# A nanobody against a TetR regulator, mutant by mutant

Our target is a TetR-family transcriptional regulator from Pseudomonadota.

Target sequence: MSPTTARTRLTREESRAQTRERLVETAQQLFVSNGYGGASIRDIADKAGYSQGAFYSNFSSKEDVLLELLRRHMEAEATQLFKVMGNEQQEPGQMLAELEAWASTLNHDADWCMLSIELQLHANRSRSFAAEYRKVWNKHRSELGGVIGQLFGKLGRTPPAAPDELAAAFMALSHGLALQRMSTRPDPSGRLIMVFLRGLIAGAEAPGTAAAAPAGTPARAPTKRAPKAGR

Starting nanobody, numbered sequentially along the chain: QWQLVESGGGLVQAGGSLRLSCTASGFSVNIFNMGWYRQTAGNEREWVALIRINDTILYADSVKGRFTISRDNAKNTVYLQMNSLKPEDTAVYYCTASNGYFPGPTSGYWGQGTPVTVSS

Here is the predicted structure of the unmutated complex.
Amino acid sequence: MSPTTARTRLTREESRAQTRERLVETAQQLFVSNGYGGASIRDIADKAGYSQGAFYSNFSSKEDVLLELLRRHMEAEATQLFKVMGNEQQEPGQMLAELEAWASTLNHDADWCMLSIELQLHANRSRSFAAEYRKVWNKHRSELGGVIGQLFGKLGRTPPAAPDELAAAFMALSHGLALQRMSTRPDPSGRLIMVFLRGLIAGAEAPGTAAAAPAGTPARAPTKRAPKAGR
Amino acid sequence: QWQLVESGGGLVQAGGSLRLSCTASGFSVNIFNMGWYRQTAGNEREWVALIRINDTILYADSVKGRFTISRDNAKNTVYLQMNSLKPEDTAVYYCTASNGYFPGPTSGYWGQGTPVTVSS
């Protein structure tokens, strides 16, 4: 068995993988710029430098590419956040600084914002896509809930709601802030997400103090000289 | 504040080698998809090499076997080793970081670029 034959087979597998990655990249760009409905399979193949046959060798439909983009984005986000949670050597202040650095990328992820909107609209219009969308979304929510649980654990605080519920709330906040960038000109960096997170952490009581808290929503003590009382 | 600073570009003869460096500040390179793009005048930036957060490495067909991307987490730096350079490799090379799979033209983090000229 010659080494040339083995190397040729590995090269073919690598080439197919790179073709698939190029098609996904091109599809993302076209879906963002033209909308999902405004990008054809021919447009994706042509811009990527391949035939429509090469597209169909990798994906059965435009929906299949869209699902792949969703899955990849969600997996990457979860991976990033678990890496931010770090190891036992990382101080909580370092972890929060790294989380703030990660959150700031949301300012510069306009492509994902546009794609996220298209994904949700498409899920509303396609029963089969909605089913797959829910699976990926719920898995991501659960993973982010795990991240939030680790975050509060490292800080020695009790989450004020179920970590999965907090995860869904932060996903909604992140999406809403990104969407508003198109309609206003705030600098909606991850700063606002971190403002809400730090506020949530500051409002969450240490276990010793939280053990006495009523089941209801205790008002923030009226005695916290509210700095904006006259506003 | 995020910064990506490329270095190592310059003039080189065909067949020669260059090593590009991209040093990040404000974030850790090991938690993002890092990559190199290049641009010739009048054209869109084109993908050259990608190193993903799971360490999967991808190359454009035009550079495969000649270019090597690597990541040094201790130095917070990504490298592009470019060997067997051809005049067609002449471009401005940009480092990029993305929390998605690929940066877009209006998104992602980009360095200022480092020019590479390959003479015949």

Every structure and binding effect we discuss is a computed prediction, and nothing has been measured.

## 1. L58R

We begin in the binder's CDR2 with L58R, which is predicted to stabilize the complex greatly. The leucine has no lasting contact with the target, whereas the arginine just reaches target E21 and E25. The pose also shifts, bringing hydrogen bonds from binder N99 to target Q80 and from binder Y101 to target E21. Attraction between arginine and the acidic patch plausibly encourages this arrangement. This mutant becomes the current lead.

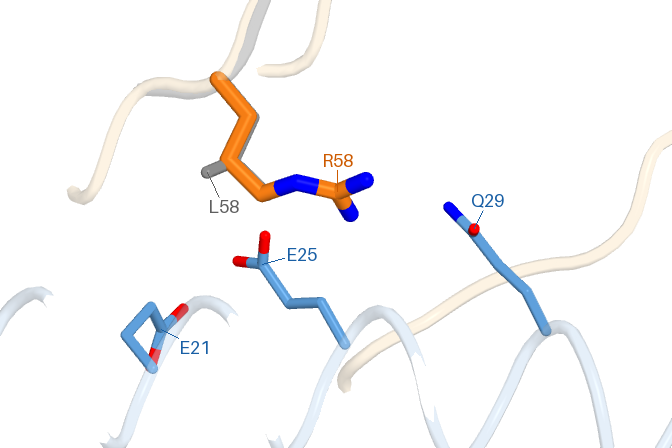
L58R beside target E21, E25 and Q29, with the old side chain in gray laid onto the new pose, the new one in orange and target residues in blue. Dashes in these pictures mark polar contacts in a single prediction; some don't hold up in repeat predictions, and the text doesn't count them.

## 2. I31S/G100Y/Y101E

Next comes I31S/G100Y/Y101E, predicted to destabilize the complex severely. No reliable pose emerges, so we reason from what is removed. Binder I31 rests against target K83, V84 and E98, while binder Y101 packs and hydrogen-bonds with target E21 and R72. A glutamate near E21 could be repelled, but we cannot separate the three substitutions.

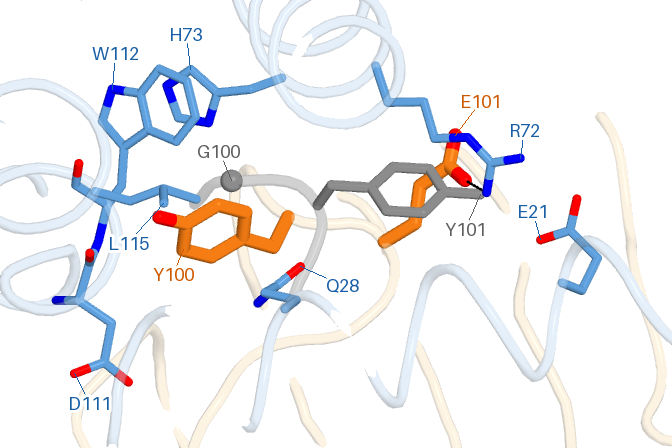
G100Y and Y101E with target E21, Q28, R72 and H73.

## 3. G100Q/F102Q/S107Q

Three glutamines in CDR3, G100Q/F102Q/S107Q, are predicted to destabilize the complex. Binder F102 lies across target V24, E25, Q28 and L69, and its replacement keeps only Q28. Binder Q100 finds no steady partner, although Q107 gains a backbone hydrogen bond with target H108. The lost hydrophobic packing may outweigh that gain.

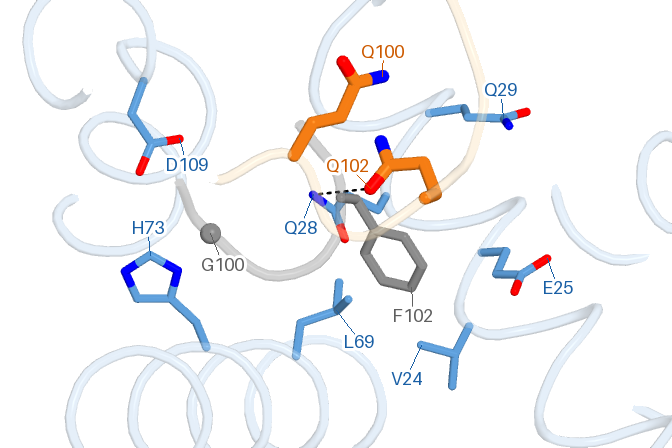
F102Q and G100Q with target V24, E25, Q28, L69 and H73.

## 4. N30G/R58I/N99S

With N30G/R58I/N99S, the prediction is a less stable complex. Binder position 30 only brushes target K83 either way. Isoleucine at 58 loses touch with the acidic patch, and where binder N99 hydrogen-bonds to target Q80, W102 and T105, serine keeps only T105. The missing positive charge is a reasonable suspect, though it is not isolated here.

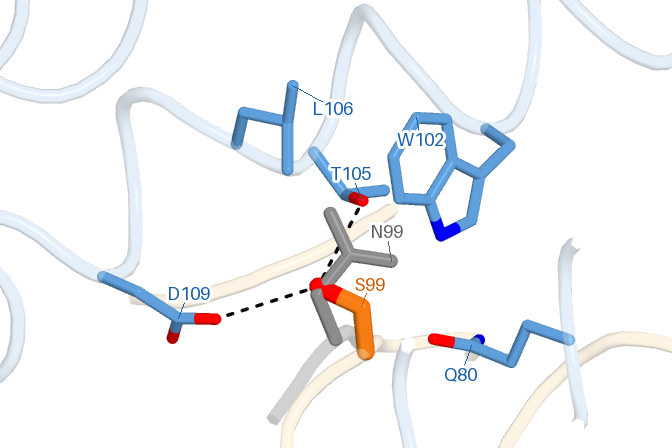
N99S with target Q80, W102 and T105.

## 5. N99E

Now take N99E alone: it is predicted to destabilize the complex sharply. The binder can no longer be placed with confidence. Asparagine can both donate and accept hydrogen bonds among target Q80, W102 and T105. Glutamate is longer, charged and only accepts, so it probably suits this site poorly.

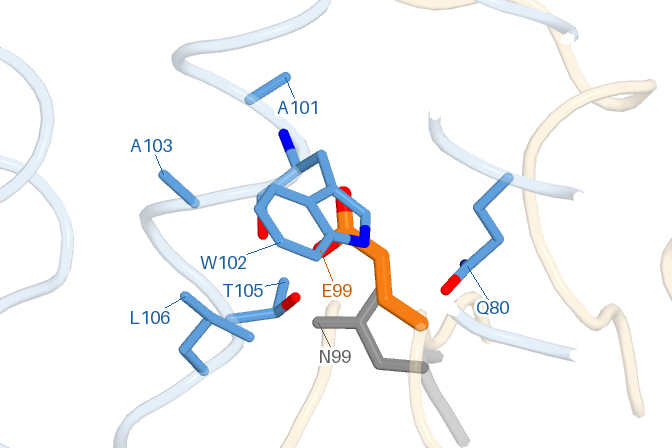
N99E laid onto the current lead's pose, with target Q80, W102 and T105.

## 6. R58N

For R58N, we see a large predicted destabilization. Asparagine gives up the light contacts with target E21 and E25. Elsewhere, binder W2 leaves target E100, and binder Y101 picks up target V24. These changes look modest for such an effect, but charges attract without close packing. Leucine, isoleucine and asparagine all lack arginine's charge, which suggests a common explanation.

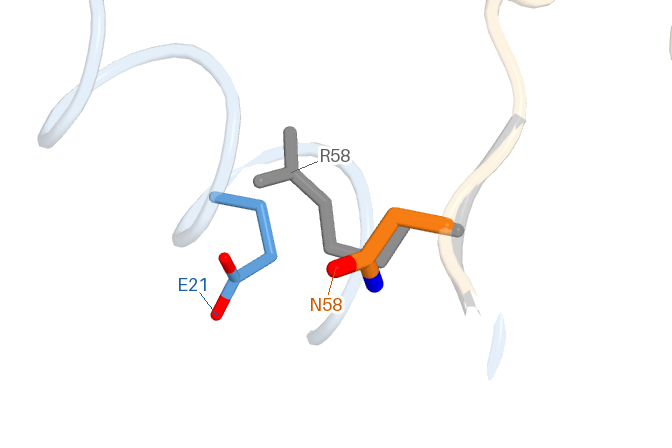
R58N near target E21, with the old binder laid onto the new pose.

## 7. I31H

In CDR1, I31H is predicted to destabilize the complex. Histidine keeps the packing against target K83 and V84, and swaps packing on E98 for a hydrogen bond. Farther away, however, binder R52 loses its salt bridge to target E21, binder N99 its bond to Q80, and binder Y109 its contact with T105. Perhaps accommodating the ring disturbs the wider fit.

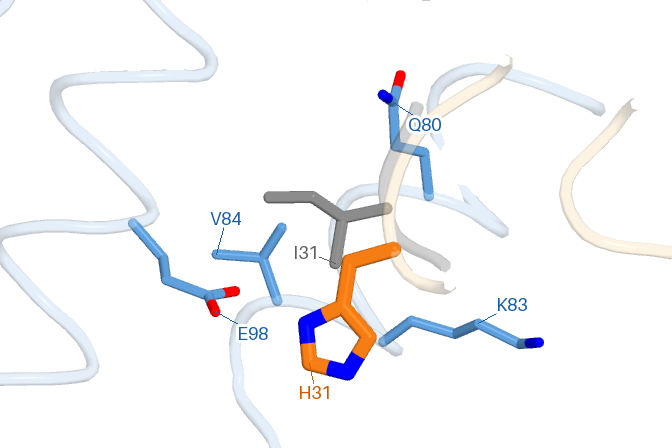
I31H with target Q80, K83, V84 and E98.

## 8. N99E/Y101S/F102Y

The combination N99E/Y101S/F102Y is predicted to destabilize the complex strongly, and it gives no trustworthy pose. N99E does that much by itself. We therefore learn little about removing the ring that lies against target E21 and R72, or about adding a hydroxyl to the one beside target V24 and L69.

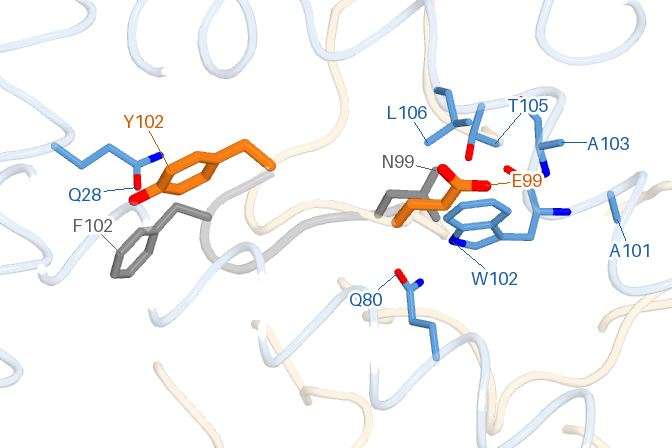
N99E and F102Y laid onto the current lead's pose, with target Q28, Q80, W102 and T105.

## 9. F32G/I53R/T56D

What about F32G/I53R/T56D? It is predicted to destabilize the complex greatly, leaving the pose uncertain. Glycine removes the ring that covers target W102 and T105. Arginine puts a long, charged chain where binder I53 fits against target A76, T79 and Q80, close to positive K83. Either could be costly, while binder T56 has no steady contact to lose.

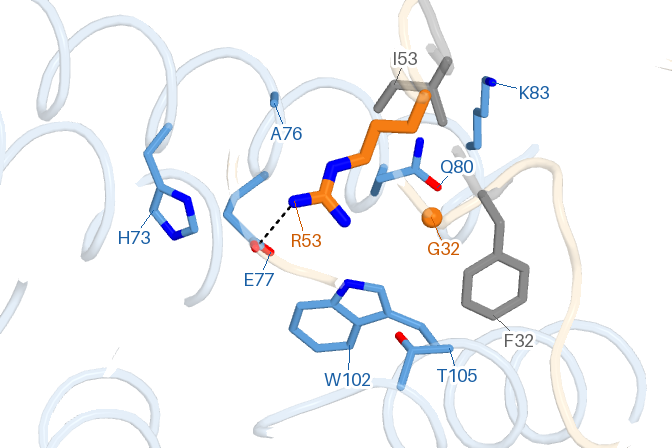
I53R and F32G with target A76, Q80, K83, W102 and T105.

## 10. Y101T

On its own, Y101T brings a large predicted loss of stability. No dependable pose remains. Threonine still offers a hydroxyl, but it presumably lacks the reach and broad surface that let tyrosine both pack and hydrogen-bond with target E21 and R72.

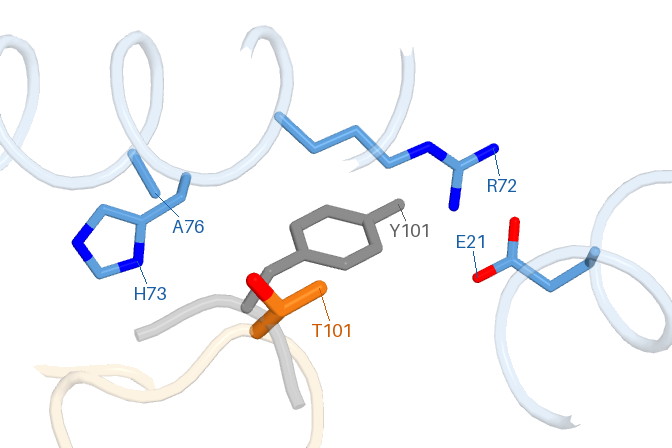
Y101T with target E21, R72, H73 and A76.

## 11. I53V/N99S/F102W

We turn to I53V/N99S/F102W, which is predicted to stabilize the complex. Binder V53 packs against target T79, Q80 and K83, letting go of A76. The new tryptophan trades target V24 and L69 for Q29. Binder S99 rests on target W102 and keeps the bond to T105, while its neighbours S98 and G100 gain backbone hydrogen bonds to target Q80.

The smaller serine may let the loop settle, but recall that N99S also appears in mutant 4, so credit stays with the combination. All three substitutions pass into the current lead.

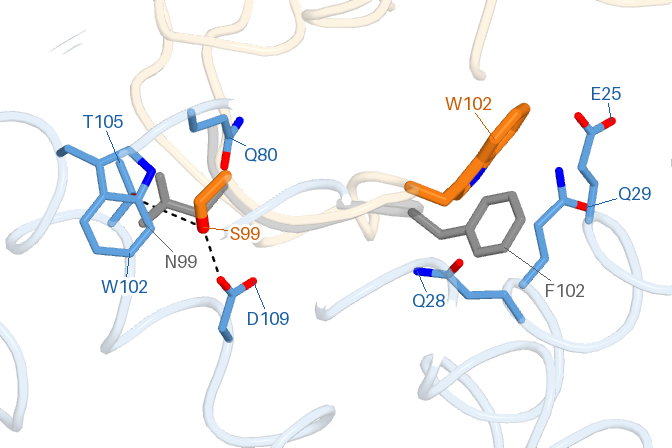
F102W and N99S with target E25, Q28, Q29, Q80, W102 and T105.

## 12. I31V/V53I/Y109E

Against this lead, I31V/V53I/Y109E is predicted to destabilize the complex heavily. Valine at 31 keeps target V84 but loses K83 and E98, and isoleucine at 53 also loses K83. Binder Y109 packs against target A101 and T105 and bonds to the A101 backbone, whereas glutamate contacts H108 instead. Thinner packing probably outweighs the gains, which include a salt bridge from binder R58 to target E21.

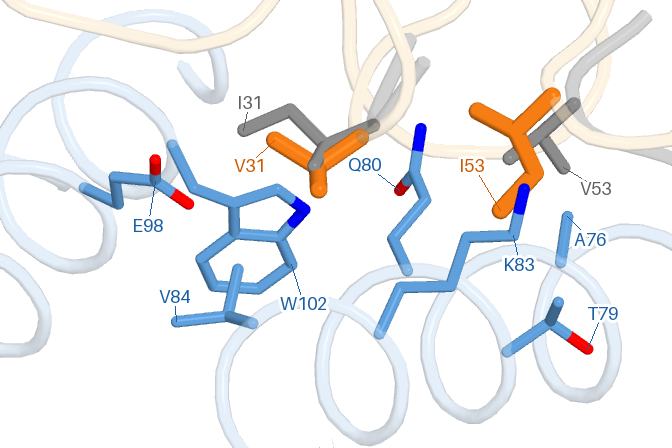
V53I and I31V with target T79, Q80, K83, V84 and E98.

## 13. N30D/S98Q/W102F

N30D/S98Q/W102F leaves predicted stability essentially unchanged. Binder position 30 still grazes target K83, and glutamine at 98 loses the backbone bond to target Q80. Phenylalanine at 102 recovers target V24 and L69 while releasing E25 and Q29. Gains and losses may cancel, and we keep the current lead.

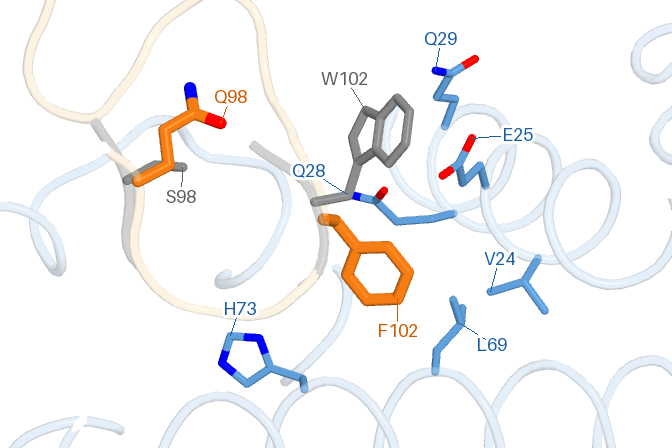
W102F and S98Q with target V24, E25, Q28, Q29 and L69.

## 14. W102F/G104S/S107G

Within CDR3, W102F/G104S/S107G is predicted to stabilize the complex. Phenylalanine leaves target Q28 and Q29 and covers E21, V24, E25 and L69. Binder S104 just reaches target D109, and glycine at 107 loosens the contact with target H108. Meanwhile, binder R58 gains a salt bridge to target E21, and binder S99 a backbone bond to Q80.

Because W102F also occurs in the neutral mutant 13, the other two substitutions may help by reshaping the loop, though neither is tested alone. This becomes the current lead.

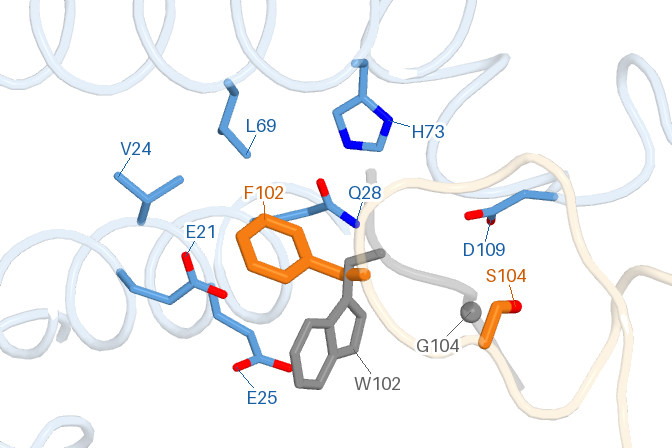
W102F and G104S with target E21, V24, E25, L69 and D109.

## 15. S28T/R52N/S99K

Together, S28T/R52N/S99K are predicted to destabilize the complex. Threonine at 28 preserves the hydrogen bonds to target E98, but asparagine at 52 loses the salt bridge to target E21. Lysine at 99 exchanges bonds to target Q80 and T105 for one to H73, plus salt bridges to E77 and D109. Binder Y101, meanwhile, loses its bond to target R72. The new charge pairs apparently do not repay what is lost.

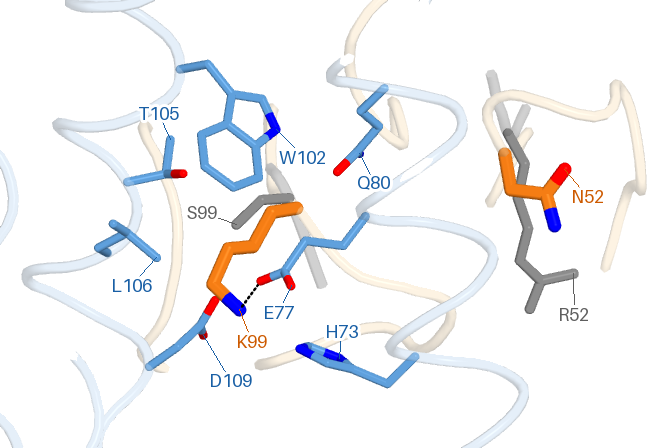
S99K and R52N with target H73, E77, Q80, T105 and D109.

## 16. N30Y/Y101K/G107Q

Consider N30Y/Y101K/G107Q, predicted to destabilize the complex by a wide margin. Binder Y30 gains packing against target K83, and binder Q107 bonds to target N107. Lysine at 101, however, contacts target W112 and abandons the tyrosine's partners E21, R72, H73 and A76. Given what Y101T does alone, losing that tyrosine is the likeliest cause.

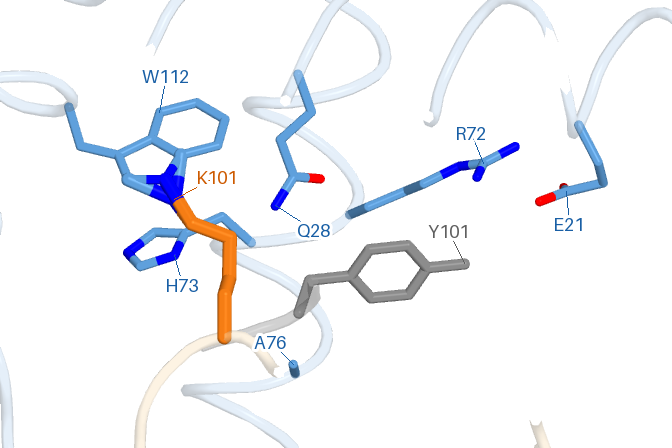
Y101K with target E21, R72, H73, A76 and W112.

## What the predictions favor

The best design overall is mutant 14. It differs from the start by I53V/L58R/N99S/G104S/S107G and is predicted to form a far more stable complex, with a confidently modelled interface.

Final sequence: QWQLVESGGGLVQAGGSLRLSCTASGFSVNIFNMGWYRQTAGNEREWVALIRVNDTIRYADSVKGRFTISRDNAKNTVYLQMNSLKPEDTAVYYCTASSGYFPSPTGGYWGQGTPVTVSS

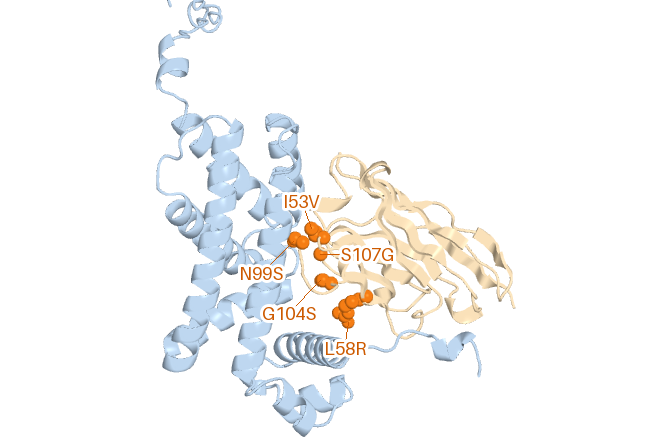
The whole final complex, with the target in pale blue, the binder in pale orange and side chains that differ from the start as orange spheres.

So what does this target want? The predictions favor positive charge facing target E21 and E25, most clearly from binder R58, with R52 alongside. They favor tyrosine at binder 101, bonded to target E21 and R72, and an aromatic ring at binder 102, where phenylalanine covers target V24 and L69.

Along the target helix bearing Q80 and K83, they favor branched hydrophobic side chains: isoleucine at binder 31 and valine or isoleucine at 53. Binder 99 does best as a small, neutral, polar residue bonded to target T105. Binder F32 and Y109 add aromatic packing around that same threonine, although their evidence comes only from combined substitutions.

The predictions argue against neutralizing binder position 58, putting histidine at 31, stripping away the interface's aromatic rings, or placing a charge, especially a negative one, at 99.